The target is 4-aminobutyrate aminotransferase from an unclassified Methylobacterium, possibly a single domain of it.

Target sequence: MPWFLSLLLLSGVLIGSVQAKEVRRTVDGKAGQDARIGLFGSITPDCKAERTPPVRIVQPPTHGTIIVGAGQTQVPASGGSCAGSAFPVLAIFYRPAADFAGEDTTILEFDSGLPEKQVQIVDVIIQR

Starting binder sequence: EKYRIYFFFYENSDGSLVLYALIATENGAKEVDLPESYEDKEDYYIFRIKIGDEEIALEIPKA

Predicted structure:
């Protein structure tokens, strides 16, 4: 097997074999209230604000809805090279259906623009 | 060469906090070393993310 073909095969195989990275986690909430399940954003090291990358609902929850809101994070005044800069984020909430308490699950996909996507399986536990 | 940092912040039901970050370039993505610690303020957390010689501090609002 030629060494350069092996290198090309590795590149080709890697491209054709890209798999999503999966994370499974659990979030607590209360009935009648939105539960924040995460913040998602992007920045450059030179303090430039970036467009927030898209999020896709692969599997919607059964007993509620997913709310994607605009939010901000910032660098504190004492935070070094980017002090005082603000950056947009997506704030992602689970809104339980009226009077729902119990367990629900949703699957979200975060698109970085690269072949490997971040997939999160989120279990939500809603207490009365 | 330009790159972006994608980050995800979430709170687990056991109270643990996770900040997960990727450095994305045109050539691929790599996980950033997770912060060694964070500051726990009244209304927000402060996470410090190191990328080479640069550091970015983020105020993450508490839910």
């Amino acid at each position: 097997m030629p060494w350069f073909l092996s290198l090309l095969l590795l590149s080709g195989v890697l491209i054709g074999s890209v798999q999503a990275k999966e994370v499974r986690r659990t979030v607590d909430g209360k009935a009648g209230q939105d539960a924040r399940i995460g913040l998602f954003g992007s920045i450059t090291p030179d303090c430039k604000a970036e467009r927030t990358p898209p999020v896709r609902i692969v599997q919607p929850p059964t007993h509620g809805t997913i709310i994607v809101g605009a939010g901000q994070t910032q660098v504190p005044a004492s935070g070094g090279s980017c002090a005082g800069s603000a950056f947009p984020v997506l704030a992602i909430f689970y809104r339980p259906a009226a009077d729902f308490a119990g367990e629900d699950t949703t699957i979200l996909e975060f698109d970085s623009g690269l072949p490997e996507k971040q997939v999160q399986i989120v279990d939500v536990i809603i207490q009365r | 060469e330009k790159y972006r940092i994608y980050f995800f912040f979430y709170e687990n039901s056991d109270g643990s906090l996770v900040l997960y970050a990727l450095i994305a370039t045109e050539n691929g993505a790599k996980e950033v070393d997770l912060p060694e610690s964070y500051e726990d303020k009244e209304d927000y957390y402060i996470f410090r993310i190191k990328i080479g010689d640069e550091e970015i501090a983020l105020e993450i609002p508490k839910a």

Every structure and effect reported here comes from a computed prediction of the interface, not from measurement.

## Mutant 1

The binder's edits are Y to L at position 6, I to Y at position 56 and E to Y at position 59. Predicted affinity declines, and the starting design remains the running best.

In the binder's first strand, Y6 packs on the target's F40, S42, P53 and S112 and hydrogen bonds to the S112 backbone. Leucine, smaller and without a hydroxyl, loses both F40 and that bond. In the fifth strand, Y56 leaves target I43 for V75, and Y59 gives up the hydrogen bonds of E59 to target Q74. Either strand could account for the decline.

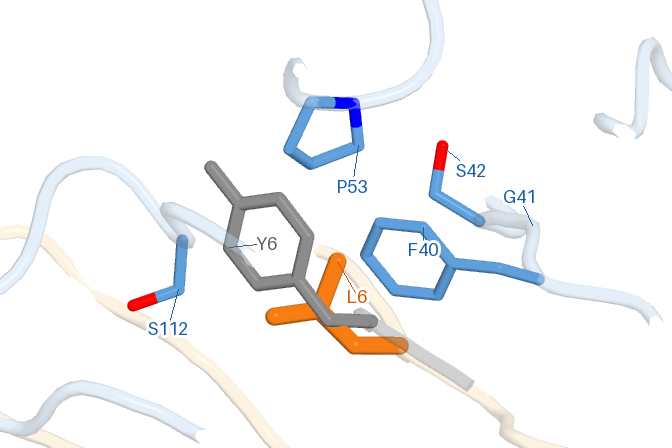
Y to L at binder position 6 near target F40, S42, P53 and S112, with the old side chain gray, the new one orange and target residues blue. Here and below, any dashes link polar atoms that lie close in one sampled model; a bond that most other predictions lack is treated as absent in the text.

## Mutant 2

This mutant has Y to F at position 10 and E to L at position 59. Modelled with the target, it appears a far weaker binder and is dropped.

The model cannot place it reliably, so only the old contacts offer clues. Binder Y10 lies against target R25, while E59 hydrogen bonds to target T73 and Q74. Leucine cannot make side-chain hydrogen bonds, which may matter here, though the Y10 hydroxyl disappears too.

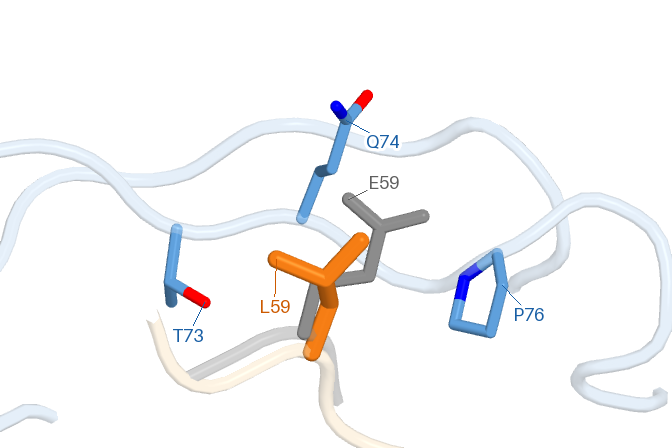
E to L at binder position 59, with target T73, Q74 and P76.

## Mutant 3

With F to Y at position 8 and F to I at position 9, the binder is predicted to grip the target far worse than the running best does.

No dependable complex emerges. Binder F8 normally rests on target F40, F110 and Q118, a largely aromatic patch that may not welcome a hydroxyl. F9 pairs backbones with target L39 and covers its side chain, which isoleucine may do less well.

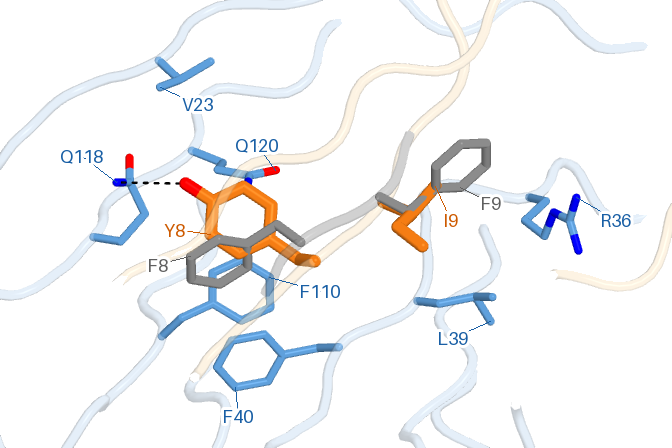
F to Y at binder position 8 and F to I at position 9, with target L39, F40, F110 and Q118.

## Mutant 4

If F to I at position 8 and E to Y at position 31 are introduced, the target is expected to find an essentially unchanged partner. Neither edit is kept.

Binder I8 still touches target F40, F110 and Q118 and adds Q120, suggesting that a nonpolar side chain can serve here without a ring. In the binder's third strand, Y31 trades a salt bridge with target K21 for packing on K21 and E116 and a hydrogen bond to E116.

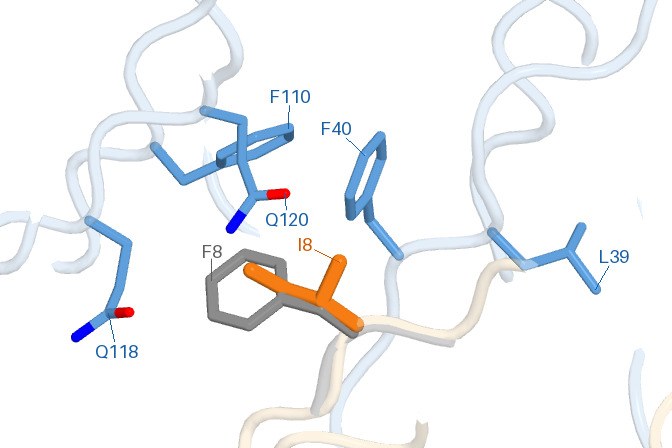
F to I at binder position 8, with target F40, F110, Q118 and Q120.

## Mutant 5

For the mutant with Y to W at position 6 and Y to F at position 10, computed affinity falls, so the running best stands.

Binder F10 still lies against target R25. W6 reaches target T52 but loses F40 and the hydrogen bond to the S112 backbone. Leucine loses these same contacts, which suggests that the site suits tyrosine's shape and hydroxyl, although neither replacement is tested alone.

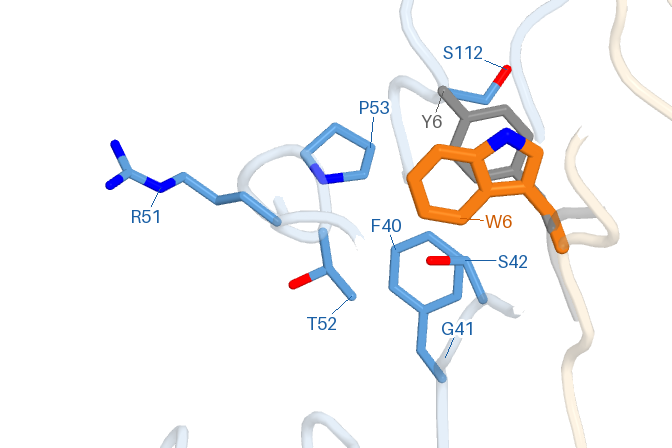
Y to W at binder position 6, with target F40, S42, T52, P53 and S112.

## Mutant 6

The edits are Y to I at position 3, R to D at position 4 and E to L at position 59. The modelled mutant looks a much weaker binder and is set aside.

Its placement is too uncertain to read. In the running best, binder Y3 touches target P45, and R4 forms a salt bridge with target E50, which aspartate would probably repel. L59 is shared with mutant 2, making it another suspect.

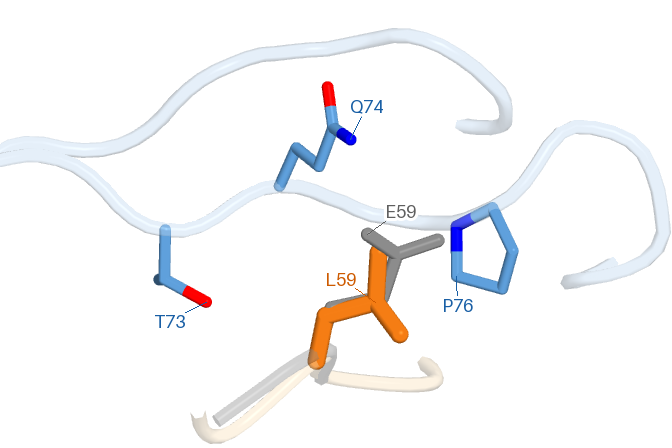
E to L at binder position 59, beside target T73, Q74 and P76.

## Mutant 7

With F to V at position 9, E to R at position 31 and S to D at position 37, the predicted grip is worse, and the edits are discarded.

Binder V9 keeps the backbone hydrogen bond to target L39 but no longer packs against it, probably for lack of reach. R31 has the same charge as target K21, loses that salt bridge and only grazes target V23. Loop position 37 makes no lasting contact in either form.

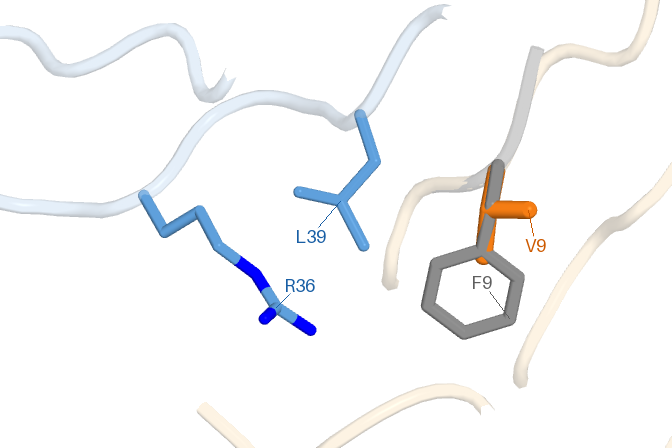
F to V at binder position 9, with target R36 and L39.

## Mutant 8

Given F to L at position 9 and S to N at position 13, the target is predicted to find a far looser partner. The running best is unchanged.

The model settles on no trustworthy arrangement. Leucine removes the ring that covers target L39, and asparagine enlarges the binder loop residue whose backbone bonds to target T26. Either could disturb the fit.

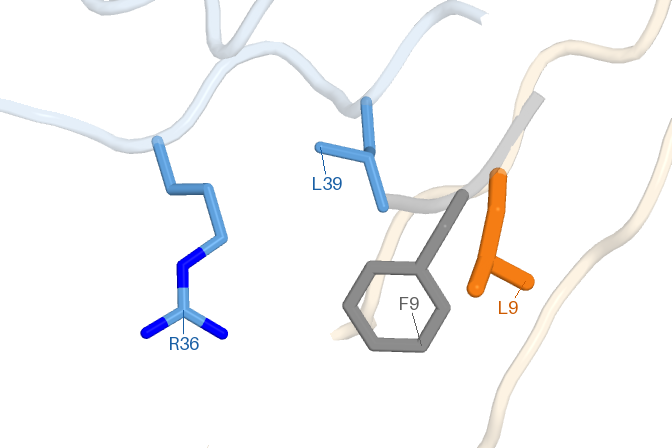
F to L at binder position 9, with target R36 and L39.

## Mutant 9

For T to D at position 25, A to G at position 29 and D to L at position 33, predicted affinity holds steady. None is carried forward.

Binder loop positions 25 and 33 have no stable target contact before or after. G29 loses alanine's contact with target L114, and the salt bridge from binder E31 to target K21 also goes, while binder Y20 gains a hydrogen bond to target Q120. The lost contacts seem dispensable or compensated.

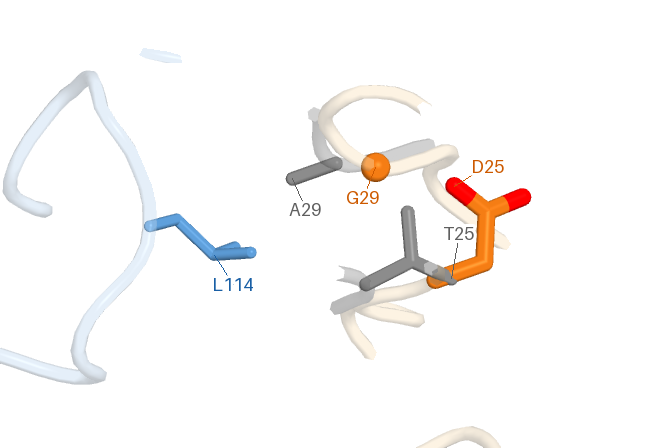
A to G at binder position 29 and T to D at position 25, with target L114.

## Mutant 10

This mutant carries R to K at position 4 and A to P at position 57. In the modelled complex it appears a stronger binder, and it becomes the running best.

Binder K4 retains the positive charge and the salt bridge with target E50, though it leaves T44. P57 adds target V75 to the P76 and G79 contacts that alanine makes, and binder F7 now touches target T73. Proline's nonpolar, rigid ring plausibly suits this patch, but the gain belongs to the pair of edits.

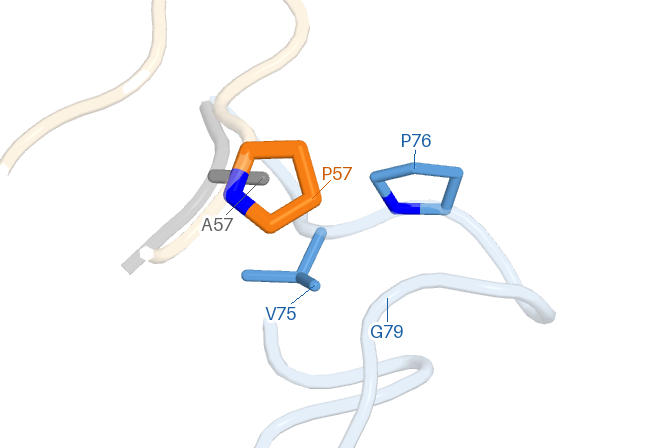
A to P at binder position 57, with target V75, P76 and G79.

## Mutant 11

With E to M at position 1, L to S at position 22 and A to M at position 24, the binder is predicted to grip far better. All three edits join the running best.

Binder M1, like E1, has no persistent target contact. In the second strand, position 22 moves from packing on target Q118 to touching S112 and hydrogen bonding to its backbone, while position 24 shifts from target L114 to G113. A small hydroxyl group beside a flexible nonpolar side chain may fit this target loop more closely. Binder K4 and Y6 also now pack on target E50, and Y6 hydrogen bonds to it. No edit can be credited individually.

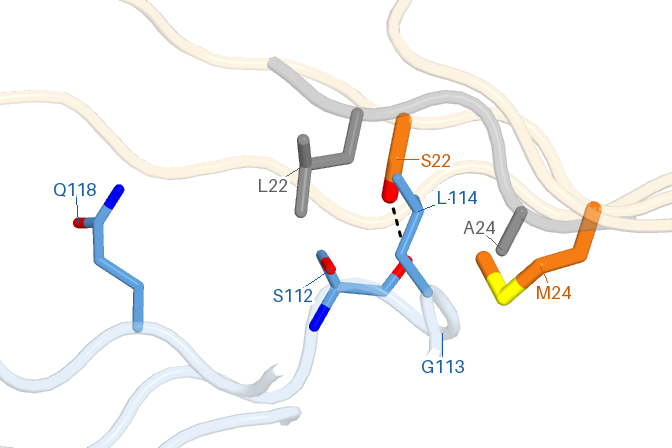
L to S at binder position 22 and A to M at position 24, with target S112, G113, L114 and Q118.

## Mutant 12

If Y to E at position 20 and E to Y at position 31 are added, the target is expected to find a looser partner than the running best. Both are dropped.

Binder Y20 packs on target F110 and S112. E20 replaces this with a salt bridge to target K21 and a hydrogen bond to Q118, and Y31 settles on K21 and L114, where E31 only brushes L114. Binder Y6 loses target E50. The new contacts apparently fail to repay these losses.

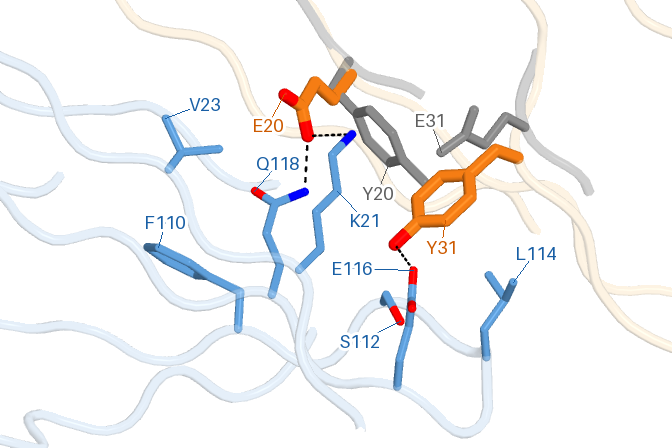
Y to E at binder position 20 and E to Y at position 31, with target K21, F110, S112, L114 and Q118.

## Mutant 13

For I to M at position 60 and K to R at position 62, modelled affinity declines, and the running best stays.

Both binder positions are marginal, with M60 skimming target T73 and R62 skimming target R36, much as before. These contacts do not explain the result. Farther away, binder Y6 loses target E50 and F110.

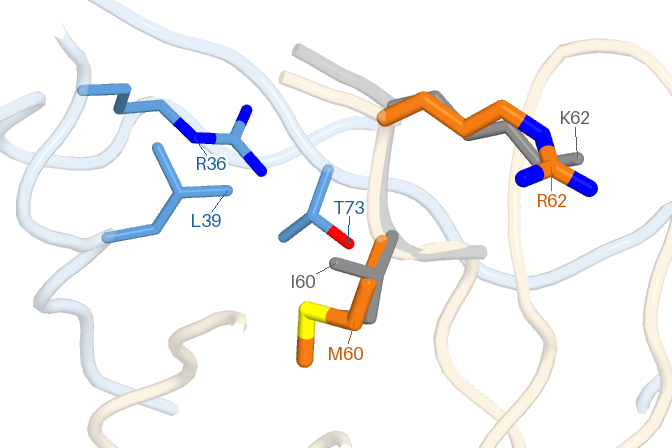
I to M at binder position 60 and K to R at position 62, with target R36, L39 and T73.

## Mutant 14

The edits are A to P at position 29 and D to I at position 40. The mutant is modelled as a far weaker binder and is not kept.

Binder P29 still touches target L114, and loop position 40 stays clear of the interface, so direct contacts say little. Proline has no backbone NH and may distort the third strand. Binder Y6 also loses target E50 and P54.

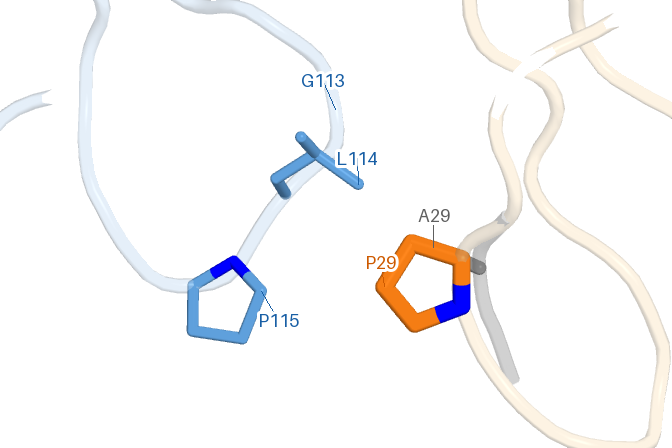
A to P at binder position 29, with target G113, L114 and P115.

## Mutant 15

With Y to E at position 20, E to Y at position 31 and I to L at position 56, the computed grip is worse, leaving the running best in place.

Binder E20 and Y31 behave as in mutant 12, and Y6 again parts from target E50. L56 packs on target I43 and V75, where I56 only grazes V75, but this extra nonpolar contact does not rescue the other two edits.

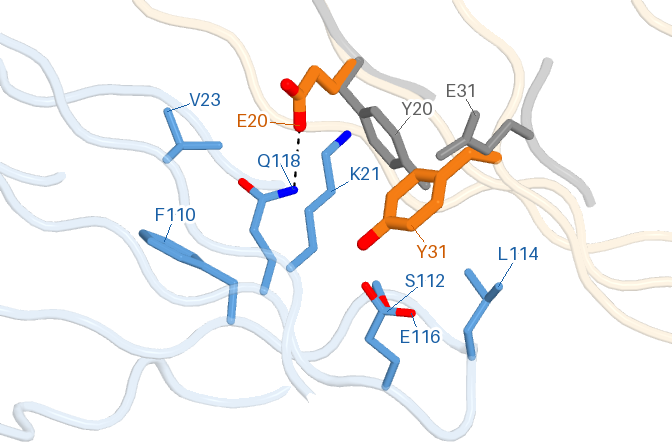
Y to E at binder position 20 and E to Y at position 31, among target K21, F110, S112, L114 and Q118.

## Mutant 16

Given F to A at position 9, Y to E at position 20 and I to L at position 56, the target is predicted to find a much looser partner. The mutant is discarded.

Binder A9 keeps its backbone bond to target L39 but stops packing on it. E20 leaves target F110 and S112, making only a hydrogen bond to Q118, and L56 touches target I43. Removing both aromatic rings is a plausible cause, even though binder F8 picks up contact with L39.

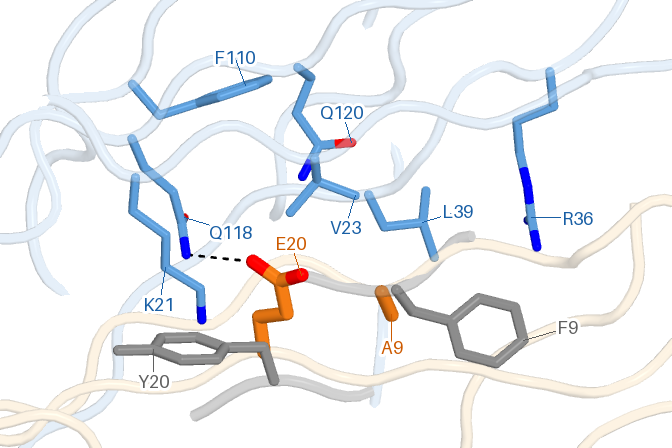
Y to E at binder position 20 and F to A at position 9, with target L39, F110 and Q118.

## Mutant 17

For G to E at position 52 and I to L at position 56, predicted affinity drops sharply, and neither edit is retained.

Binder L56 packs on target I43 and V75, and position 52 makes no regular target contact, so the edited sites do not explain the drop. The binder loop may need glycine's flexibility. Binder Y6 again loses target E50.

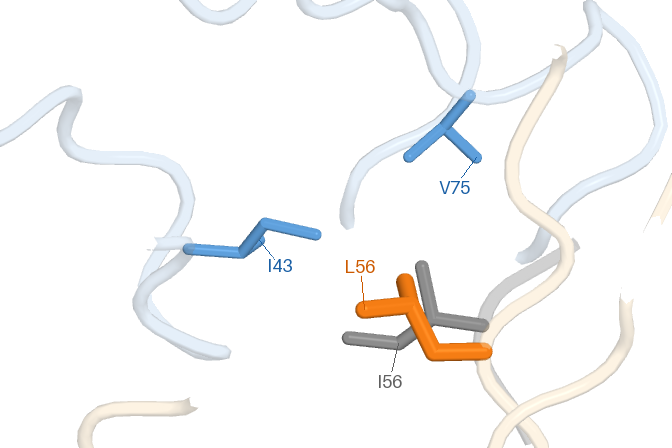
I to L at binder position 56, with target I43 and V75.

## Mutant 18

This mutant has E to Y at position 31 and R to Y at position 48. In the model it seems a far weaker binder than the running best and is dropped.

Binder Y31 rests on target L114, while fourth-strand position 48 has no sustained target contact with either residue. Apart from binder Y6 leaving target E50 and P54, the contacts offer little explanation.

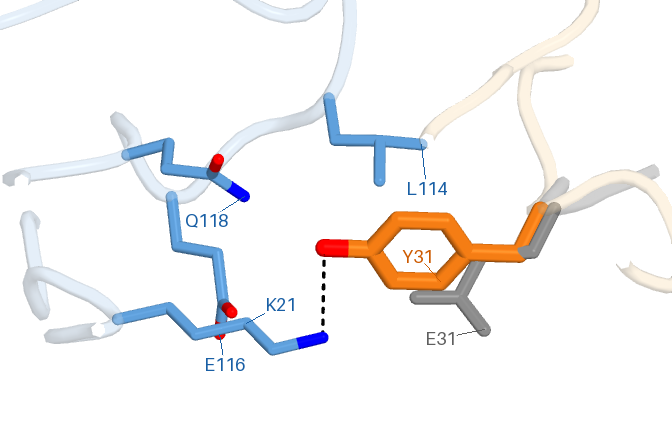
E to Y at binder position 31, with target K21, L114, E116 and Q118.

## Mutant 19

With F to A at position 9 and E to Y at position 31, the binder is expected to grip far worse, so the running best holds.

Binder Y31 packs on target K21 and L114, A9 keeps only its backbone bond to target L39, and Y6 loses target E50. Every replacement of F9 comes with a weaker prediction, which points to a need for its ring, though other edits always accompany it.

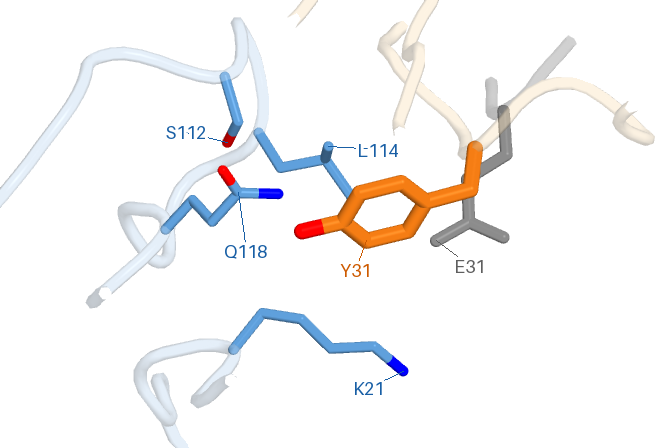
E to Y at binder position 31, with target K21, S112, L114 and Q118.

## Overall best

Mutant 11 is the overall best, with a confidently modelled interface and far stronger predicted binding than the start. It carries E to M at position 1, R to K at position 4, L to S at position 22, A to M at position 24 and A to P at position 57.

Final sequence: MKYKIYFFFYENSDGSLVLYASIMTENGAKEVDLPESYEDKEDYYIFRIKIGDEEIPLEIPKA

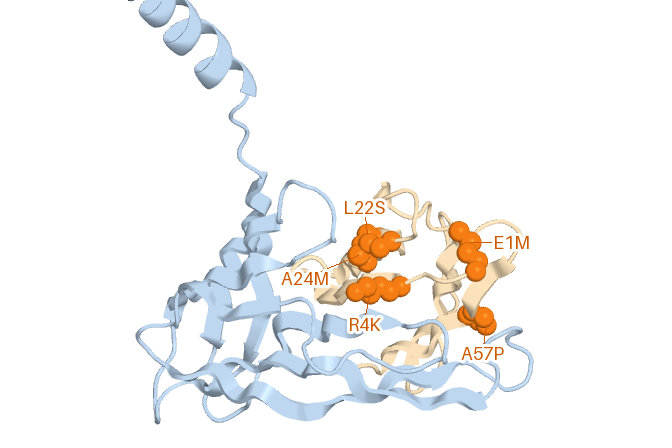
The whole final complex, with the target pale blue, the binder pale orange and side chains that differ from the start as orange spheres.

## What this target wants

The predictions favor a binder strand whose I5, F7 and F9 pair backbones with target I43, G41 and L39. Along it, they favor a positive residue at position 4 for target E50, tyrosine at 6, a nonpolar side chain at 8 for target F40 and F110, and phenylalanine at 9 to cover L39. The bond from binder Y6 to target E50 vanishes in every weaker mutant made from the best design, even with remote edits, so it may mark a good overall fit without being its cause.

Beside this strand, the favored binder has Y20 on target F110 and S112, with a small polar S22 and a nonpolar M24 against target S112 and G113. Its fifth strand sets P57 on target V75, P76 and G79 and keeps E59 against target Q74.

The predictions disfavor combinations that put an acid at binder position 4 or 20, replace Y6, shrink F9, or put leucine or tyrosine at 59. Extra packing at 31 or 56 brings no predicted gain in the combinations tried. Proline at 29 and edits away from the interface at 40, 48 and 52 also call for caution, since each appears in a mutant predicted to bind far more weakly.